# Fitting a Minibinder to Peptidase E

This site on Peptidase E, from Actinomycetota, poses a mixed chemical problem. Its loops present acidic side chains, histidines and exposed backbone alongside nonpolar groups, and polar atoms that a binder shields from water generally need new partners.

Target sequence: MIICIQGGAEFSEKCREMDAYFLSLVPDLEITIFPGASEHERSAALTSENAIGYFASLGRKARRIKDLTDAQVLVLPGGSPRLLLESLVPHRDFLAGLPAIWGASAGAMVLAANTYLPDRGEQVAGLGFIPGRVQPHASSQHLAARTPGVWALAEHDGIVASLAEMNGELELPQLLRQFRKA

Starting 74-residue minibinder: MKSERELLAEIRAELDELHAAVERGDADDEIREQLKDVLRRLGRIDPEYAERAESVNNFSDIYYIILMLKRELA

A model of the two together, with the target as the first chain:
């Protein structure tokens, strides 16, 4: 499985190099967008249309899905990590078999072992595909803190790797790349 | 000119209203522009907030940023 985690401001010009690398590693399957972190249908539709246009500009056909069993190369935009996690948890075993998962902001947070829920002020178990927790929209203070067990990612920043690399299962990097704005 | 304390009190009230507006399903464009205004005004306290205002271009970030700010400024 190929994983991309991003700090937010997804589907923007500054993310194109990172997303092009991700797409170079994934199968030539359809990009399937699940906007389950959106609070309302209007926001889900706007986020999905933005993502479809963005991936088209990178040469890939994308569509919104409502049923997670239709997922192929799964794309998880940001929003509420609580709503997204509630949608994804029942499908965890299915999701574990996917060729690729791309997550930005809340979409990255839910992939980790621990997911912070800002609306409740609590940490809960995430999907557990990668260790620790993700801090999206990371400030310079978050980055400087280098908190153990935290994937601190500023906006436009991210990591593309195999699942094995994200879990420290390889002695040498094979596919892992880290993308940072200057 | 407002004091920093007065500015933060106004912003906390505005963030409460923005949070409620998202939960009601109010117009996303209006919520986004109000959030960007809040972030630009916070730039007086920390310029990094004003920098974030320019990256709030998609609707997928709005909810998380509102909640993050409410907790940071509590």
């Amino acid at each position: 499985m190929i994983i991309c985690i991003q700090g937010g401001a997804e589907f923007s010009e500054k993310c194109r190099e990172m997303d092009a690398y991700f797409l170079s590693l994934v199968p030539d399957l359809e990009i399937t967008i699940f906007p389950g972190a959106s609070e309302h249908e209007r926001s889900a539709a706007l986020t999905s249309e933005n993502a479809i246009g963005y991936f088209a500009s990178l040469g890939r056909k994308a569509r919104r899905i409502k049923d997670l069993t239709d997922a192929q190369v799964l794309v998880l935009p940001g929003g509420s990590p609580r709503l997204l996690l509630e949608s994804l948890v029942p499908h965890r075993d299915f999701l574990a078999g996917l060729p690729a998962i791309w997550g930005a902001s809340a979409g990255a947070m839910v992939l980790a072992a621990n997911t912070y829920l800002p609306d409740r002020g609590e940490q809960v178990a995430g999907l557990g595909f990668i260790p620790g927790r993700v801090q999206p929209h990371a400030s310079s203070q978050h980055l400087a803190a280098r908190t153990p067990g935290v994937w601190a990612l500023a906006e436009h920043d991210g990591i593309v790797a195999s699942l094995a690399e994200m879990n420290g299962e390889l002695e040498l990097p094979q596919l892992l790349r880290q993308f940072r704005k200057a | 000119m407002k004091s920093e304390r007065e500015l933060l009190a106004e912003i906390r009230a505005e963030l409460d209203e923005l949070h409620a507006a998202v939960e009601r399903g109010d117009a996303d464009d209006e919520i986004r522009e109000q959030l960007k205004d809040v972030l630009r005004r916070l730039g007086r306290i920390d310029p990094e907030y004003a920098e974030r205002a320019e990256s709030v271009n998609n609707f997928s970030d709005i909810y998380y940023i509102i909640l993050m700010l409410k907790r940071e400024l509590a």

Every outcome here is a computed judgement of a predicted structure, and nothing is measured. Each round alters the incumbent, the best design so far.

## Round 1

Problem: What does D28Y, in the binder's second helix, do?

Solution: The modelled interface holds steady, and the incumbent stays. D28 forms a salt bridge with target R42, hydrogen-bonds to S43 and touches L46. Tyrosine simply rests against R42 and S43, so its packing may offset the lost polar bonds.

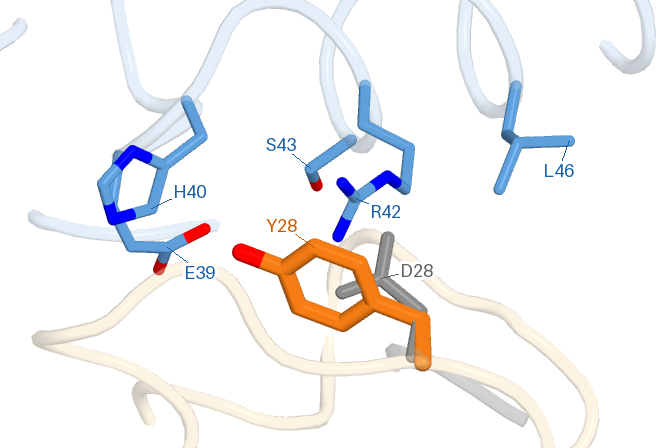
D28Y is shown with the old side chain gray, the new one orange, and target residues including R42, S43 and L46 blue. The close-ups each come from a single predicted structure, whose polar contacts are dashed; some don't hold up in repeat predictions, and the text doesn't count them.

## Round 2

Problem: How does Y63E, in the fourth helix, fare?

Solution: The modelled interface deteriorates sharply, so Y63 remains. Its ring lies against target E39 and S80, whereas the variant cannot be placed reliably on the target. Losing the ring and bringing a negative charge near E39 are plausible causes.

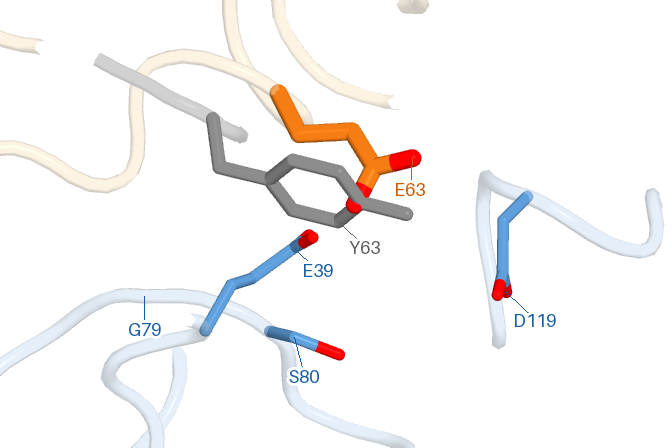
Y63E is shown with target E39, G79, S80 and D119.

## Round 3

Problem: What follows from E48L, in the third helix?

Solution: The modelled interface deteriorates greatly, and E48 stays. Leucine still touches target S139 and S140, but cannot make glutamate's hydrogen bonds to the S140 backbone and side chain. That loss seems to outweigh a new salt bridge between binder R52 and target E155.

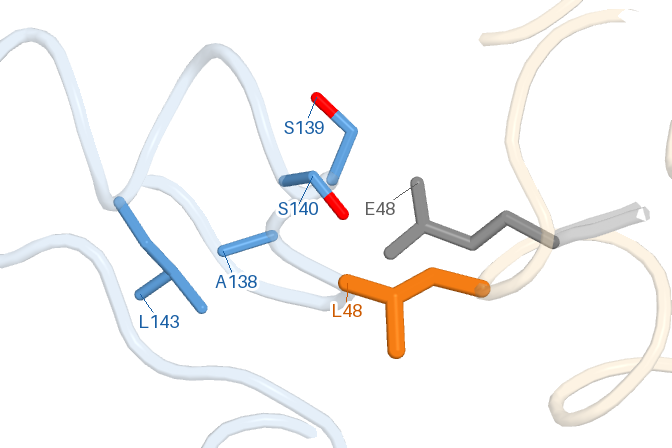
E48L appears beside target S139 and S140.

## Round 4

Problem: What is the effect of D61V/Y64M, both in the fourth helix?

Solution: The modelled interface is essentially unchanged, and the pair is dropped. Valine keeps contact with target H137 but loses aspartate's hydrogen bonds to it and the A9 backbone. Methionine retains target M109 and P118, exchanging Q135, P136 and H137 for P81 and A106. Gains and losses may cancel.

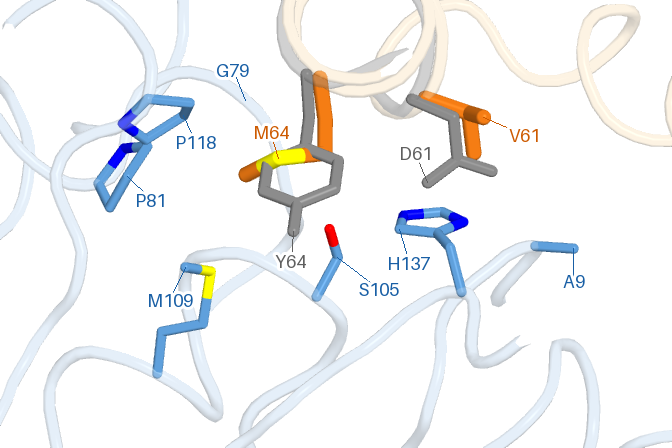
D61V/Y64M is drawn with target A9, P81, M109, P118 and H137.

## Round 5

Problem: How does the design respond to Y64K?

Solution: The modelled interface deteriorates severely, so the incumbent stands. Tyrosine sits among target M109, P118, P136 and H137, while the lysine variant has no dependable bound arrangement. Burying a charge in this largely nonpolar patch is probably costly.

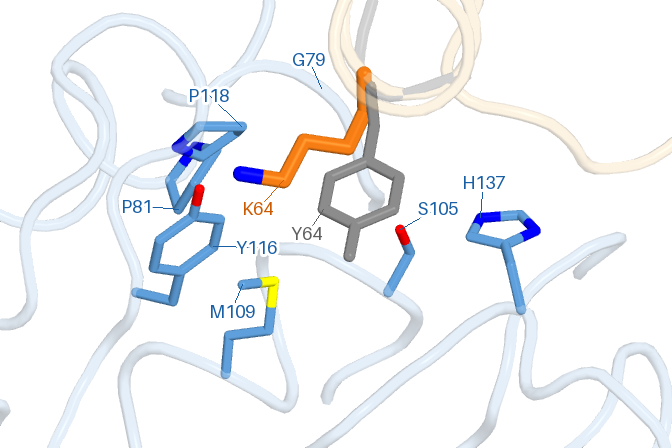
Y64K is laid onto the earlier design's pose, with target P81, M109, P118 and H137.

## Round 6

Problem: What does G25N/E48D do, altering a loop and the third helix?

Solution: The modelled interface deteriorates, and neither replacement is kept. Aspartate preserves the hydrogen bonds to target S140 but loses S139. Asparagine loses glycine's backbone bonds to target H40 and R42, and binder D26 also releases R42. A disturbed loop is a likely contributor, though neither replacement is tested alone.

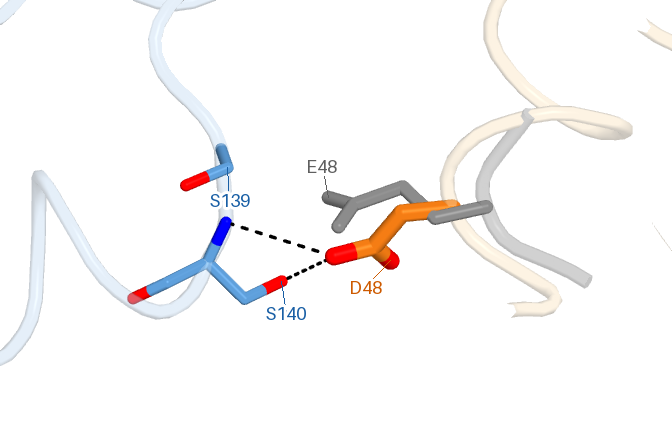
E48D is shown with target S139 and S140.

## Round 7

Problem: What happens with L67A, in the fourth helix?

Solution: The modelled interface stays level, leaving the incumbent in place. Leucine touches target P118 and D119, and alanine only P118. The extra reach of leucine apparently adds little.

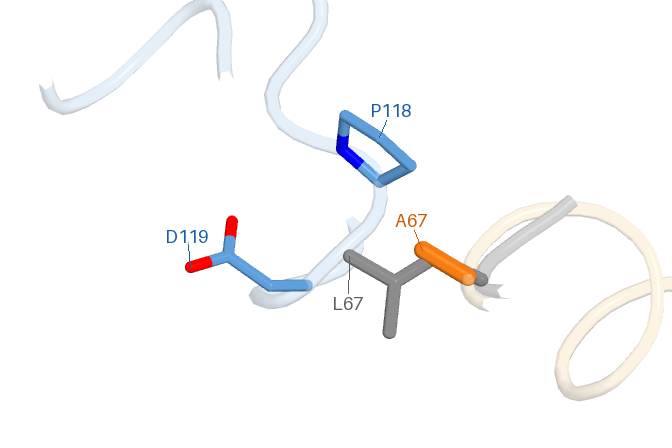
L67A appears with target P118 and D119.

## Round 8

Problem: How does D26Y/S60Y, in a loop and the fourth helix, compare?

Solution: The modelled interface deteriorates steeply, and the pair is discarded. Position 26 loses its backbone bond to target R42. Y60 gains contact with target F11, T47 and P77 but gives up serine's backbone pairing with G79. Its bulk may hold the chains apart, although D26Y could share the blame.

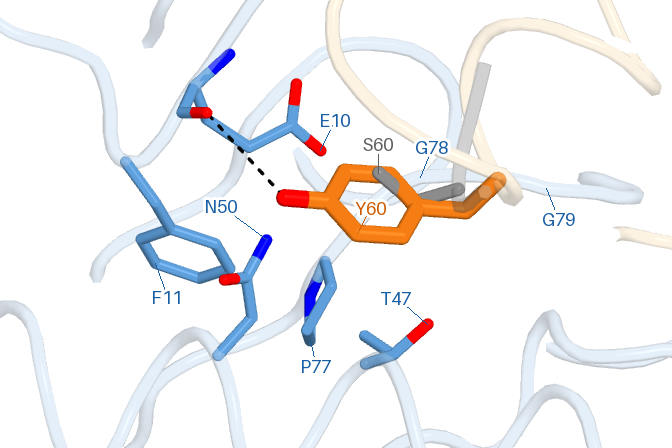
S60Y is drawn among target E10, F11, T47, P77 and G78.

## Round 9

Problem: What results from R52H/S60H, in the third and fourth helices?

Solution: By a wide margin, the modelled interface deteriorates, and the incumbent remains. Position 52 shifts its hydrogen bond from the target's H137 backbone to E155. H60 only grazes the target, losing serine's bonds to E10 and G79. Crowding at position 60 would fit both this round and the previous one, but neither isolates it.

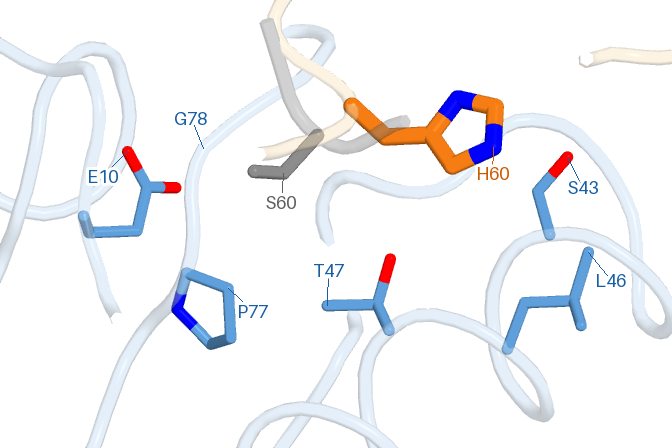
S60H is shown with target E10, S43, T47 and G78.

## Round 10

Problem: What does L67V do in the fourth helix?

Solution: The modelled interface improves, and L67V joins the incumbent. Valine keeps target P118 and drops D119, just as alanine does, so the contacts alone do not explain the gain. Its intermediate size may fit the proline ring more closely.

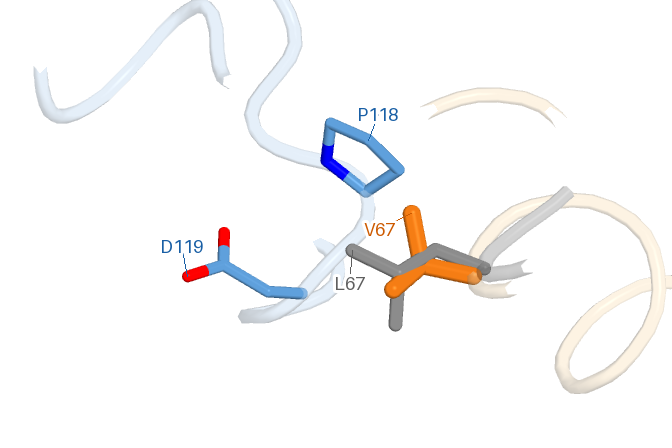
L67V appears beside target P118 and D119.

## Round 11

Problem: How does S55N/Y64M, in the third and fourth helices, fare?

Solution: With this pair the modelled interface improves, and both replacements are carried forward. Asparagine keeps serine's hydrogen bond to target E155 and adds packing against E155 and H156. Methionine gives up target Q135 and P136, retains M109, P118 and H137, and reaches P81 and A106.

A flexible nonpolar chain may suit that patch, even though binder R52 and D61 lose their hydrogen bonds to target H137. Neither replacement earns the credit alone, and Y64M brings no net gain when paired with D61V.

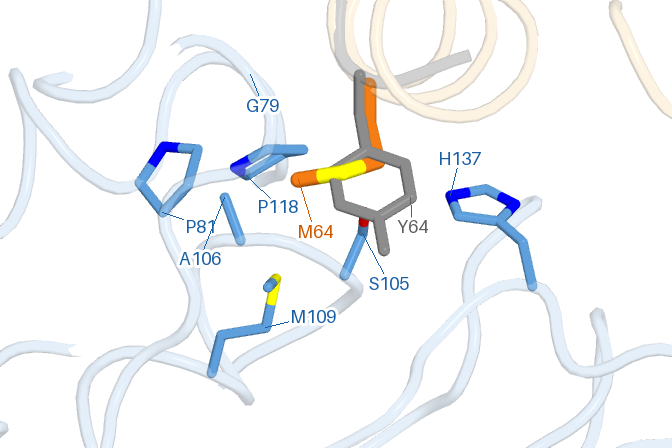
Y64M is drawn with target P81, A106, M109, P118 and H137.

## Round 12

Problem: What comes of E23R, in the first helix?

Solution: Little changes in the modelled interface, so E23 stays. Arginine keeps the backbone bond to target H40 and adds a salt bridge with D119. The cost of ordering and desolvating its long side chain may cancel that attraction.

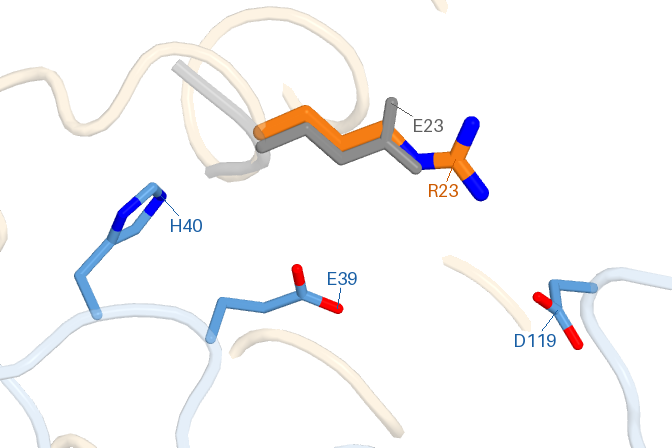
E23R is shown with target E39, H40 and D119.

## Round 13

Problem: What is the effect of E23A/Y63N, in the first and fourth helices?

Solution: The modelled interface deteriorates, and both are set aside. Alanine loses the backbone bond to target H40. The incumbent's Y63 lies against target E39, G79 and S80 and hydrogen-bonds to D119, whereas asparagine engages only E39. Either loss could matter, although round 2 also suggests that the ring is useful.

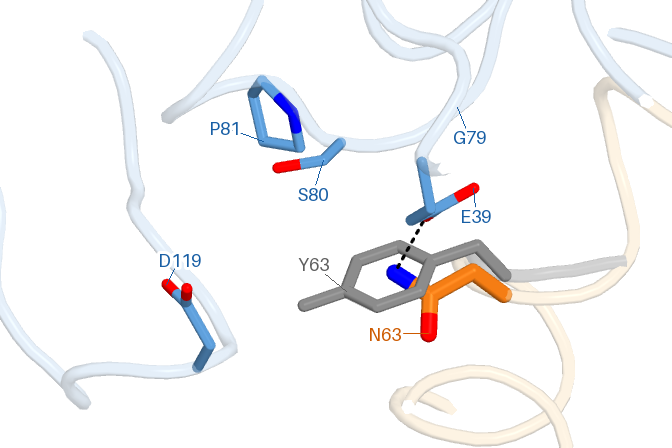
Y63N appears with target E39, G79, S80 and D119.

## Round 14

Problem: How does R52K, in the third helix, compare?

Solution: The modelled interface is about the same, and R52 remains. Arginine now only brushes target H137 and E155, while lysine hydrogen-bonds to the H137 backbone. That bond seems to contribute little.

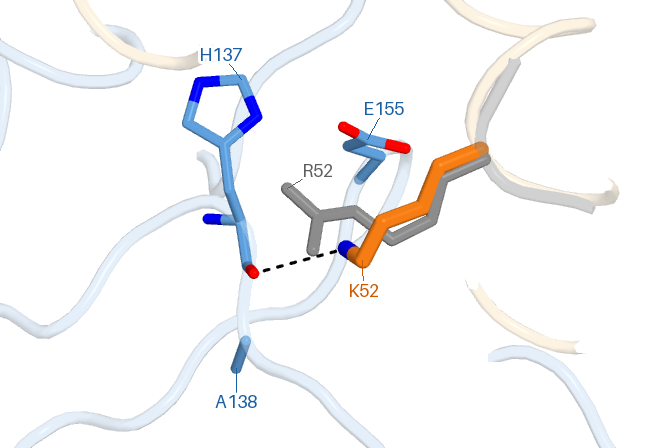
R52K is drawn with target H137, A138 and E155.

## Round 15

Problem: What happens with E23Y?

Solution: The modelled interface holds steady, and the incumbent stands. Tyrosine keeps the backbone bond to target H40 and adds contact with E39. As with arginine, the backbone here appears to matter more than the side chain.

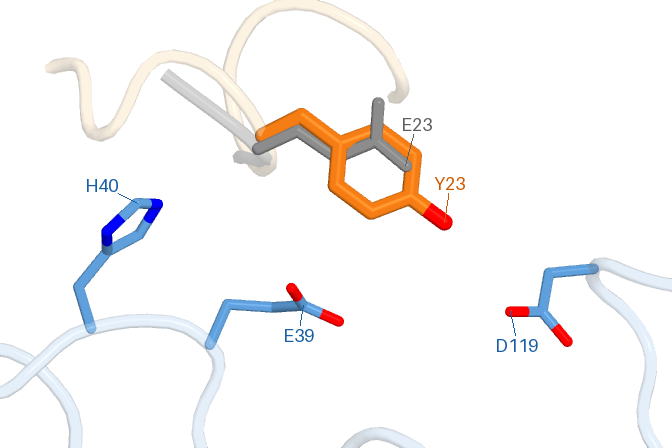
E23Y is shown beside target E39, H40 and D119.

## Round 16

Problem: What follows from K2M/F59V, near the amino terminus and in the fourth helix?

Solution: The modelled interface improves, and both replacements enter the incumbent. Position 2 makes no lasting target contact before or after. Phenylalanine touches target L46, while the smaller valine meets both S43 and L46. A closer fit against that target helix is plausible, but F59V is not tested alone.

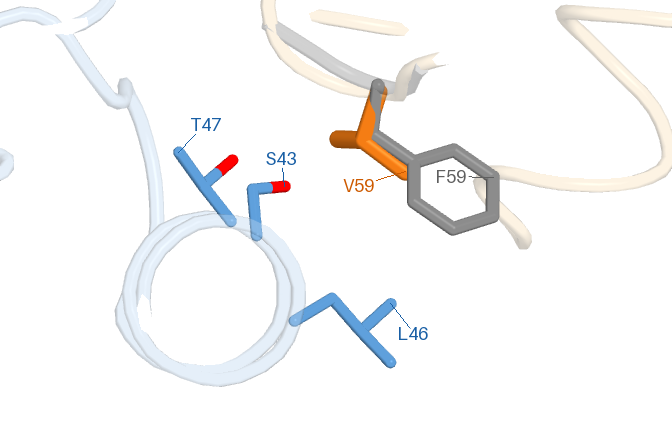
F59V appears with target S43, L46 and T47.

## The resulting design

The best design carries K2M/S55N/F59V/Y64M/L67V. Its modelled interface improves greatly on the start and is predicted with confidence.

Final sequence: MMSERELLAEIRAELDELHAAVERGDADDEIREQLKDVLRRLGRIDPEYAERAENVNNVSDIYMIIVMLKRELA

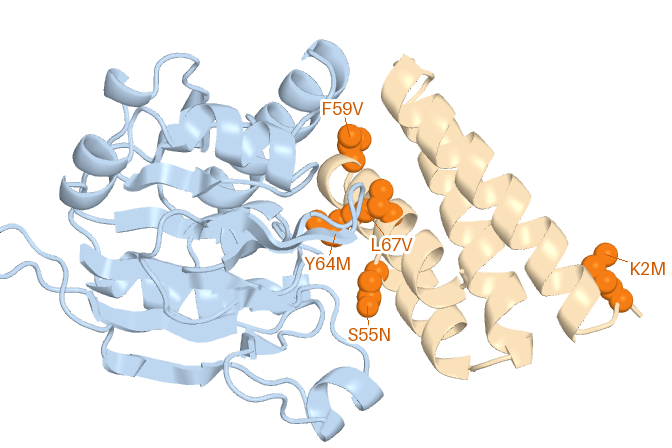
The whole final complex shows the target in pale blue, the binder in pale orange, and side chains that differ from the start as orange spheres.

## What this target wants

The predictions favor an interface centred on the binder's fourth helix, with moderately sized nonpolar side chains. Valine at 67, against target P118, has the clearest support. Methionine at 64, among target P81, A106 and M109, and valine at 59, against S43 and L46, are supported only as members of pairs. Tyrosine is favored at 63, covering target G79 and S80 and bonding to D119.

Around these, the predictions favor polar anchors: glutamate at 48 for target S140, a small serine at 60 for E10 and G79, and possibly asparagine at 55 for E155. The binder backbone at 22, 23, 25 and 26 holds target H40 and R42, while the side chains at 23, 28 and 52 allow some variation.

The models disfavor lysine at 64, glutamate at 63 and leucine at 48. Paired replacements also caution against rings at 60 and changes to the loop at 25 and 26, where added contacts do not appear to repay lost backbone hydrogen bonds.